Biochemist: The target is a DUF2116 family Zn-ribbon domain-containing protein from Bacteroidota: MEPATTRPCLACGKPVKGRIDKKFCDDYCRNVYNNQTKLDESTLVRQIINTLKKNRRILADFLGDKGITKVAKTKLLQAGFQFSYHTHQYVNQKGDIYFFCFEYGYLPLESDWYLLVKRKEEKKEQ

The starting binder is a nanobody: QVQLVETGGGLVQAGGSLRLSCVASGGTSNINLIGWFRQAPGKERDFVAGILTNTGRTYYQDSVKGRFTISRDNAKNTVYLQMNSLKPEDTAVYYCKASLIPYGLGLTVKKVWGRGTLVTVSS

Predicted starting complex, target first:
């Protein structure tokens, strides 16, 4: 027989009566807690995603309609590009490391230049 | 500051195997990509295989895929290249290369090369 216990509600802090595994006063408190937890986690994720999306837009703007172009590091920095934020890396057959913000990539070149590329969609034959 | 030392080269018959080792020392925490290039007489250095340190993902030149395997021992700061089914066209000086991404506002990729180890594959 479990003893009667009182524990603070995880949402409001008021005593919770009942079984030892009960964490919330009611469904309202449970929902408030769950929503606040999701908001806190999403703020960090949203900030990272927004930075990646900004980088993606900057790369797209410099590329325009081209599939490849060269740009100086200073121009990328002036646009607010953050080089540490990329979604993935790719190593080509020559051993070059491309850094991608989604479908747009950048490859460090000599003398603080970057080669910008747009990844072509992989095509699957029927 | 990063230094790379290759070992394991030598003479081997076609169809044989060798394992190359590359020991990295110094400020190795900045290494992003480490792997192998080779240079045959009169040719440029060609990429052979590489491994990304953050994901462990491996990459291979098409001509060696299926025959060569790159691996890494983090505890020993050592990268290996297992070369099987060797062909005379694999004869080259094999170089370990590290690409470093130091701290800063931009991605400045610094390249460090080892001294190389000779692999000779006889027919």
């Amino acid at each position: 027989m479990e003893p009667a216990t009182t524990r603070p509600c995880l949402a409001c802090g008021k005593p919770v009566k009942g079984r030892i595994d009960k964490k919330f006063c009611d469904d309202y408190c449970r929902n408030v807690y769950n929503n606040q937890t999701k908001l806190d986690e999403s703020t960090l994720v949203r900030q990272i995603i927004n930075t990646l999306k900004k980088n993606r837009r900057i790369l797209a703007d410099f590329l325009g309609d081209k599939g490849i172009t060269k740009v100086a590091k200073t121009k990328l920095l002036q646009a607010g590009f953050q080089f540490s934020y990329h979604t993935h890396q790719y190593v080509n057959q020559k051993g070059d490391i491309y850094f991608f913000c989604f479908e747009y990539g950048y490859l460090p070149l000599e003398s603080d230049w970057y080669l910008l590329v747009k990844r072509k969609e992989e095509k699957k034959e029927q | 500051q990063v230094q790379l030392v290759e070992t394991g080269g030598g003479l081997v018959q076609a169809g044989g195997s060798l394992r190359l080792s590359c020991v990295a020392s110094g400020g190795t925490s900045n290494i992003n990509l480490i792997g192998w290039f080779r240079q045959a007489p009169g040719k440029e250095r060609d990429f052979v295989a590489g491994i990304l340190t953050n994901t462990g993902r491996t990459y291979y030149q098409d001509s060696v895929k299926g025959r060569f395997t790159i691996s890494r021992d983090n505890a020993k700061n050592t990268v290996y290249l297992q070369m099987n089914s060797l062909k005379p066209e694999d004869t080259a000086v094999y170089y370990c290369k590290a690409s470093l991404i130091p701290y800063g506002l931009g991605l400045t990729v610094k390249k460090v090369w080892g001294r190389g180890t000779l692999v000779t594959v006889s027919s």

Where does it sit?

Structural biologist: Numbering each chain sequentially, CDR1 and CDR2 meet target strand residues Q89, V91 and I97, while the framework meets the loop around Q93. CDR3 reaches a hydrophobic target patch of F83, F99, Y106 and P108. All structures, gains and losses here are computed, not measured.

Biochemist: Which way does L33G/G106S shift affinity? L33 in CDR1 rests on target V91 and I97; G106 in CDR3 grazes target F83.

Structural biologist: Sharply downward, by prediction. No reliable pose emerges. Glycine probably removes useful hydrophobic packing, though the serine may also contribute.

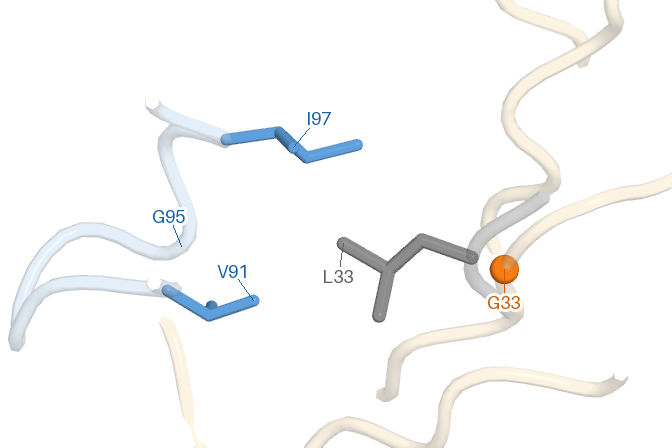
L33G overlaid on the earlier pose, with the old side chain gray, the new residue orange, and target V91, G95 and I97 blue. Each close-up shows one of several predicted models, with close polar atoms joined by dashes; the text goes by what most predictions agree on, which may be fewer bonds.

Biochemist: In CDR3, L107 contacts target F83, F99 and Y106, and its backbone hydrogen-bonds to Y114. With L107V, does binding go down?

Structural biologist: No, predicted binding rises, and this variant becomes the template, the best design so far. Valine keeps the same contacts, so they don't explain the gain.

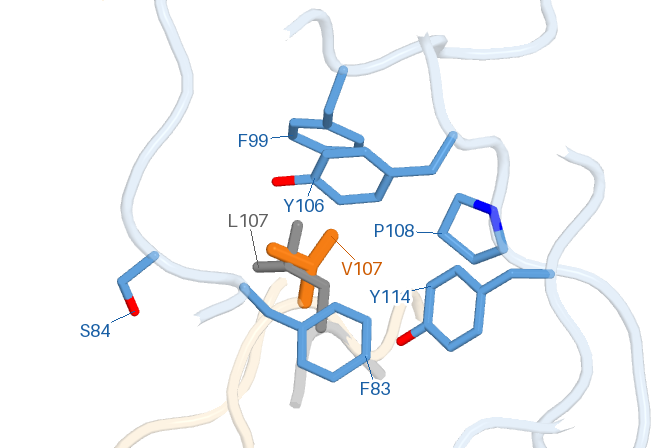
L107V beside target F83, F99, Y106 and Y114.

Biochemist: Would S99D/L105G, both in CDR3, outcompete the template? S99 brushes target I97, and L105's backbone hydrogen-bonds to target K73.

Structural biologist: Yes, it is predicted to, and both edits carry forward. D99 packs against I97, G105 has no stable contact, and binder N54 regains a hydrogen bond to target Q89. A more flexible loop might settle better, but neither edit is isolated.

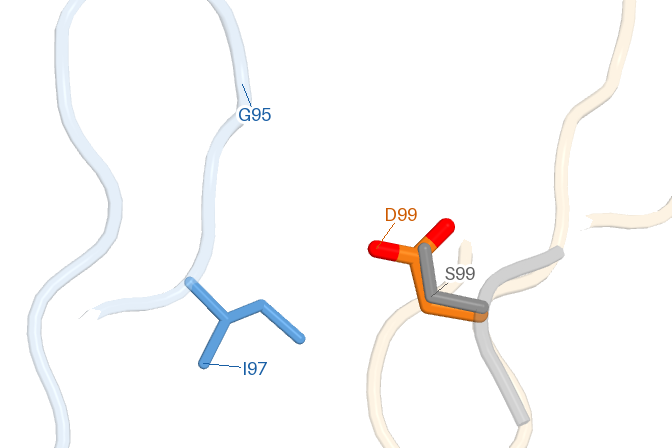
S99D beside target G95 and I97.

Biochemist: Suppose N32F/G106L were present. Would the binder be poorer? N32 in CDR1 hydrogen-bonds to target Q89; G106 skims target K73 and F83.

Structural biologist: Yes, much poorer in the prediction, with no dependable pose. Phenylalanine cannot supply that side-chain hydrogen bond, and leucine may crowd CDR3.

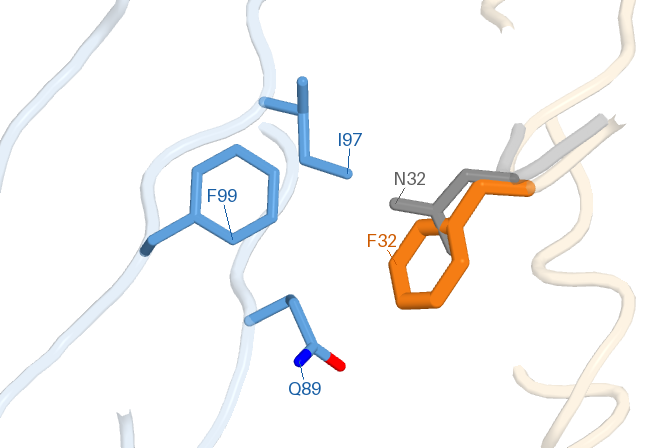
N32F beside target Q89, I97 and F99.

Biochemist: Where does V107K/T108P take affinity? V107 lies against target F83 and F99, with a backbone bond to Y114; its neighbour T108 grazes target K73.

Structural biologist: Predicted affinity falls steeply. K107 only brushes target Y114, and the proline brushes target D112. Binder G106 gains a backbone bond to K73, but N54 and D99 lose their contacts. Charged lysine probably suits the aromatic patch poorly, and proline may distort the loop.

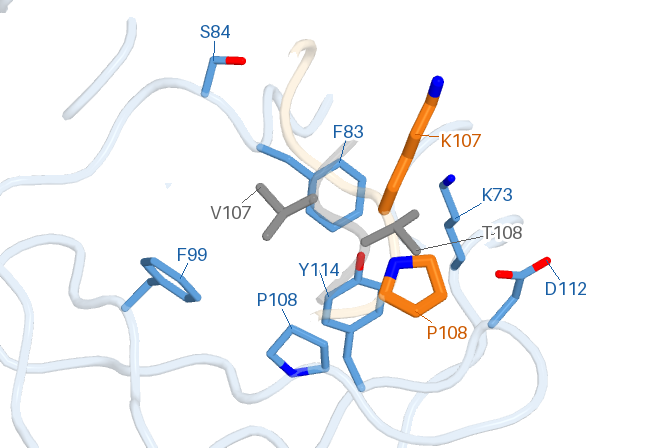
V107K/T108P beside target K73, F83, F99, D112 and Y114.

Biochemist: L52 in CDR2 covers target Q89 and V91, and I101 in CDR3 meets target F99. Does L52V/I101L lower binding?

Structural biologist: Yes, computed binding drops greatly, and the pose becomes uncertain. Both edits preserve hydrophobicity, so reach or branching probably matters at one or both positions.

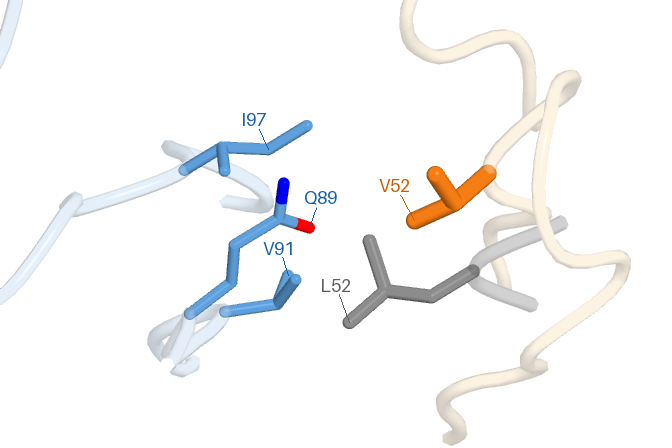
L52V beside target Q89, V91 and I97.

Biochemist: Would D99L/G104Y beat the template? D99 leans on target I97, while G104 in CDR3 has no consistent partner.

Structural biologist: No, it is expected to lose heavily, and cannot be placed reliably. Leucine's shape may not fit, or tyrosine may hinder a turn that glycine allows.

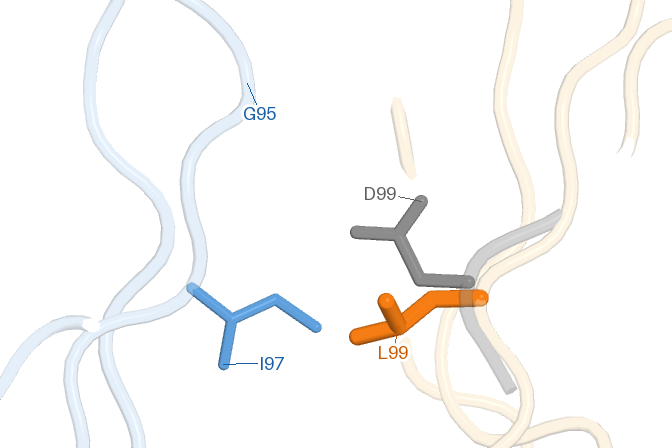
D99L overlaid on the earlier pose, beside target G95 and I97.

Biochemist: Suppose N32D alone replaces the asparagine bonded to target Q89. Is that a poorer binder?

Structural biologist: Yes, a far poorer one by prediction, without a trustworthy pose. Aspartate is similar in size but adds charge and lacks the amide's hydrogen-bond donor, suggesting that the neutral amide matters.

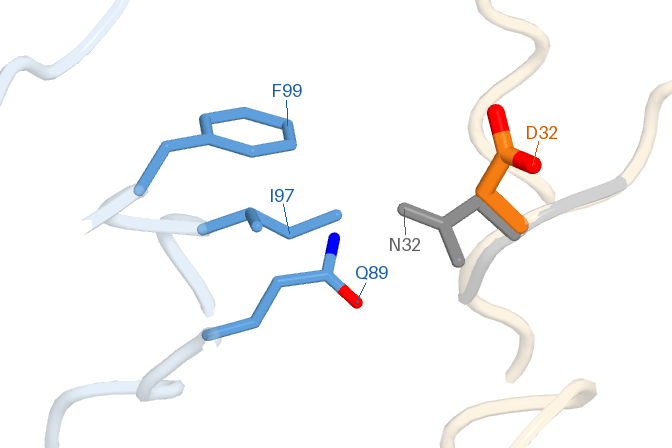
N32D overlaid on the earlier pose, beside target Q89, I97 and F99.

Biochemist: Predict the direction for D99S/I101V. These residues pack against target I97 and F99, respectively.

Structural biologist: Downward; modelled affinity drops. Both smaller side chains now only skim their partners, so lost packing is a plausible cause.

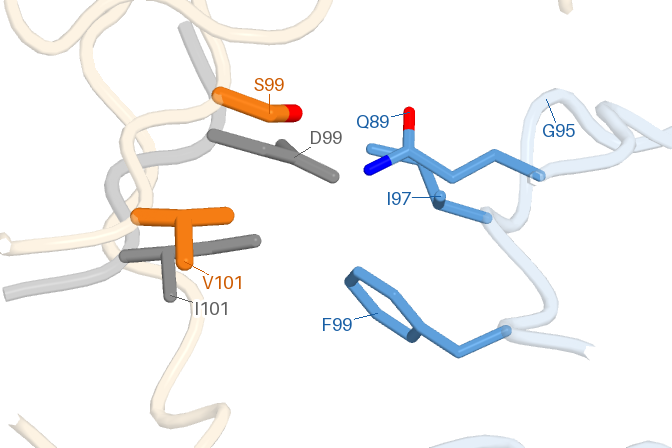
D99S/I101V beside target I97 and F99.

Biochemist: With N32M/G104F, does binding go down? N32 bonds to target Q89, and G104 lacks a regular contact.

Structural biologist: Yes, it is predicted to drop. M32 rests on target I97 instead, F104 finds no lasting partner, and binder L52 loses contact with Q89. The new packing apparently cannot replace the interactions with Q89.

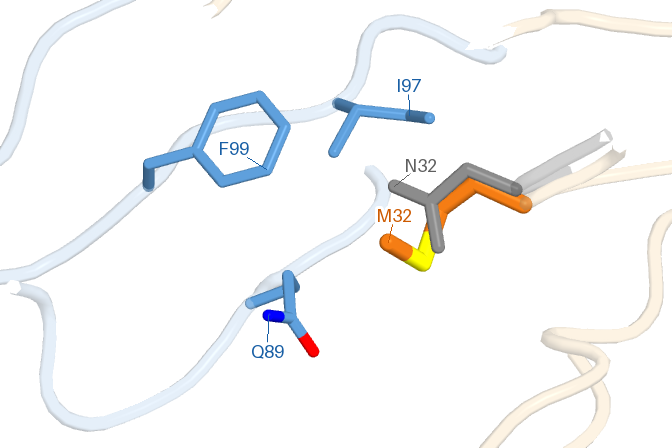
N32M beside target Q89, I97 and F99.

Biochemist: Would N32I/L33Q outcompete the template, where N32 bonds to target Q89 and L33 covers target V91 and I97?

Structural biologist: No, the prediction puts it far behind, with no convincing pose. Both edits plausibly mismatch the surface, placing a hydrocarbon by an amide and an amide by hydrocarbons.

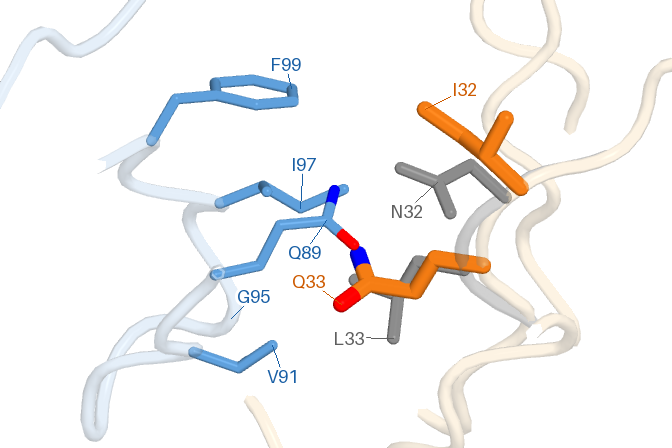
N32I/L33Q overlaid on the earlier pose, beside target Q89, V91 and I97.

Biochemist: Suppose the binder carries R57N/V109I. Is it poorer? R57 in CDR2 has no stable contact; V109 in CDR3 touches target P108.

Structural biologist: No, it is predicted to be better, and becomes the template. N57 also lacks a stable contact, while I109 spans target P108 and I97. Isoleucine's extra carbon may improve packing, though R57N could help indirectly.

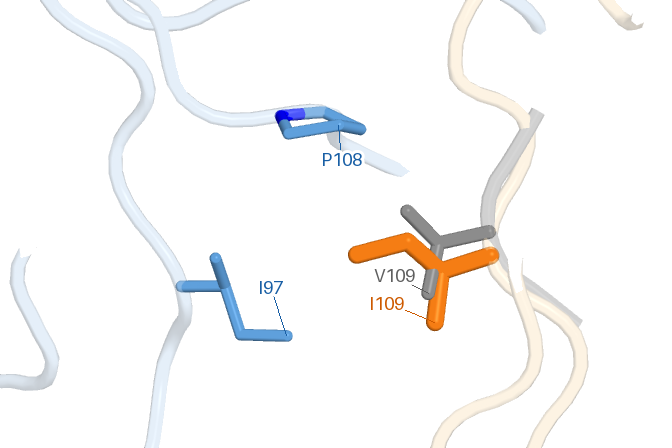
V109I beside target I97 and P108.

Biochemist: Which way does L33Y/N54L move affinity? L33 sits on target V91 and I97; N54 in CDR2 hydrogen-bonds to target Q89.

Structural biologist: Far downward, as computed. Y33 keeps both partners and framework F47 gains V91, but L54 has no steady contact and binder I109 loses I97. The missing Q89 bond may be costly, and tyrosine's bulk may shift the fit.

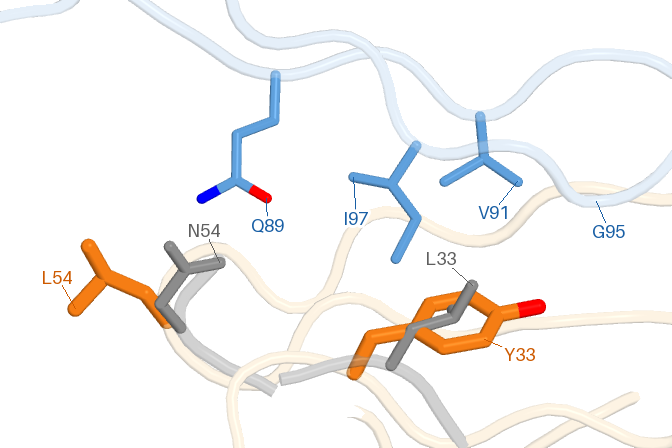
L33Y/N54L beside target Q89, V91 and I97.

Biochemist: Y59 in CDR2 lies against target Y90 and V91, and D99 against target I97. Does Y59V/D99N reduce binding?

Structural biologist: Yes, predicted binding falls sharply, leaving no reliable pose. Valine probably cannot cover the strand as the aromatic ring does, though losing aspartate's charge may also matter.

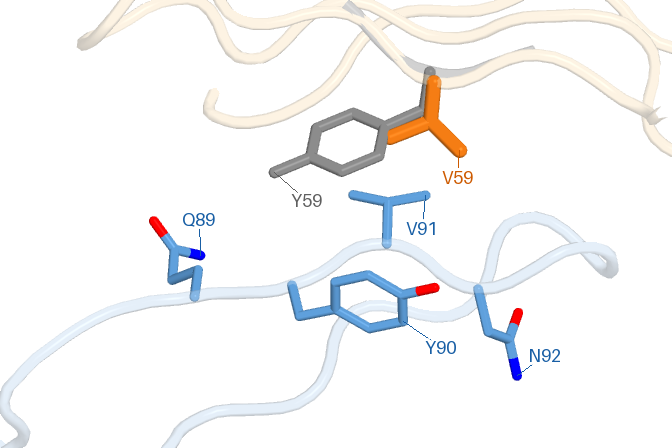
Y59V overlaid on the earlier pose, beside target Y90 and V91.

Biochemist: Would P102N/V107L outcompete the template? P102 in CDR3 has no consistent contact, and V107 meets target F83 and F99.

Structural biologist: Yes, it is expected to, and both edits stay. N102 has no steady partner, but L107 touches target F83, F99, Y106 and P108 and bonds through its backbone to Y114. Binder Y103 gains target F83 and S84, and framework Q61 bonds to target Q93's backbone. Meanwhile, I101 loses target F99 and I109 loses target I97. Since valine beat leucine earlier, removing proline may reshape the loop so that leucine fits.

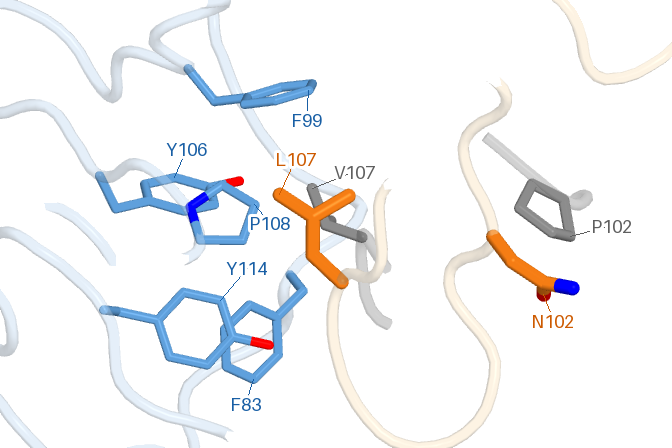
P102N/V107L beside target F83, F99, Y106, P108 and Y114.

Biochemist: Which design is best overall?

Structural biologist: That last variant, which has a confidently modelled interface and is predicted to be far better than the start. It carries R57N/S99D/P102N/L105G/V109I, with leucine restored at 107: QVQLVETGGGLVQAGGSLRLSCVASGGTSNINLIGWFRQAPGKERDFVAGILTNTGNTYYQDSVKGRFTISRDNAKNTVYLQMNSLKPEDTAVYYCKADLINYGGGLTIKKVWGRGTLVTVSS

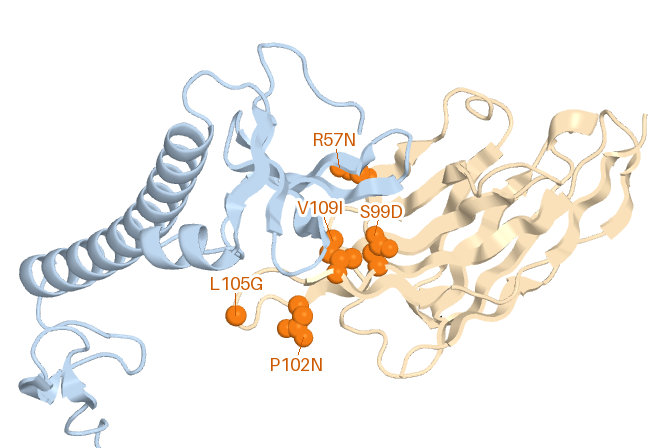
The final complex, with the target pale blue, the binder pale orange, and side chains differing from the start as orange spheres.

Biochemist: What does this target want from a binder?

Structural biologist: The predictions favor neutral amides at binder 32 and 54 to hydrogen-bond with target Q89, most clearly at 32. They favor L33, L52 and Y59 covering the strand around target V91, with aspartate at 99 beside target I97. Framework F47 and Y60 to D62 hold the target's Q93 loop, though no variant tests them.

In CDR3, the favored design sets Y103 and branched hydrophobic residues at 107 and 109 against the hydrophobic patch. The choice of valine or leucine at 107 seems to depend on the surrounding loop.

The predictions discourage replacing either amide, shrinking the side chains over V91, putting lysine at 107, or replacing binder G104 or G106. Most of those warnings come from paired edits, so individual blame remains uncertain.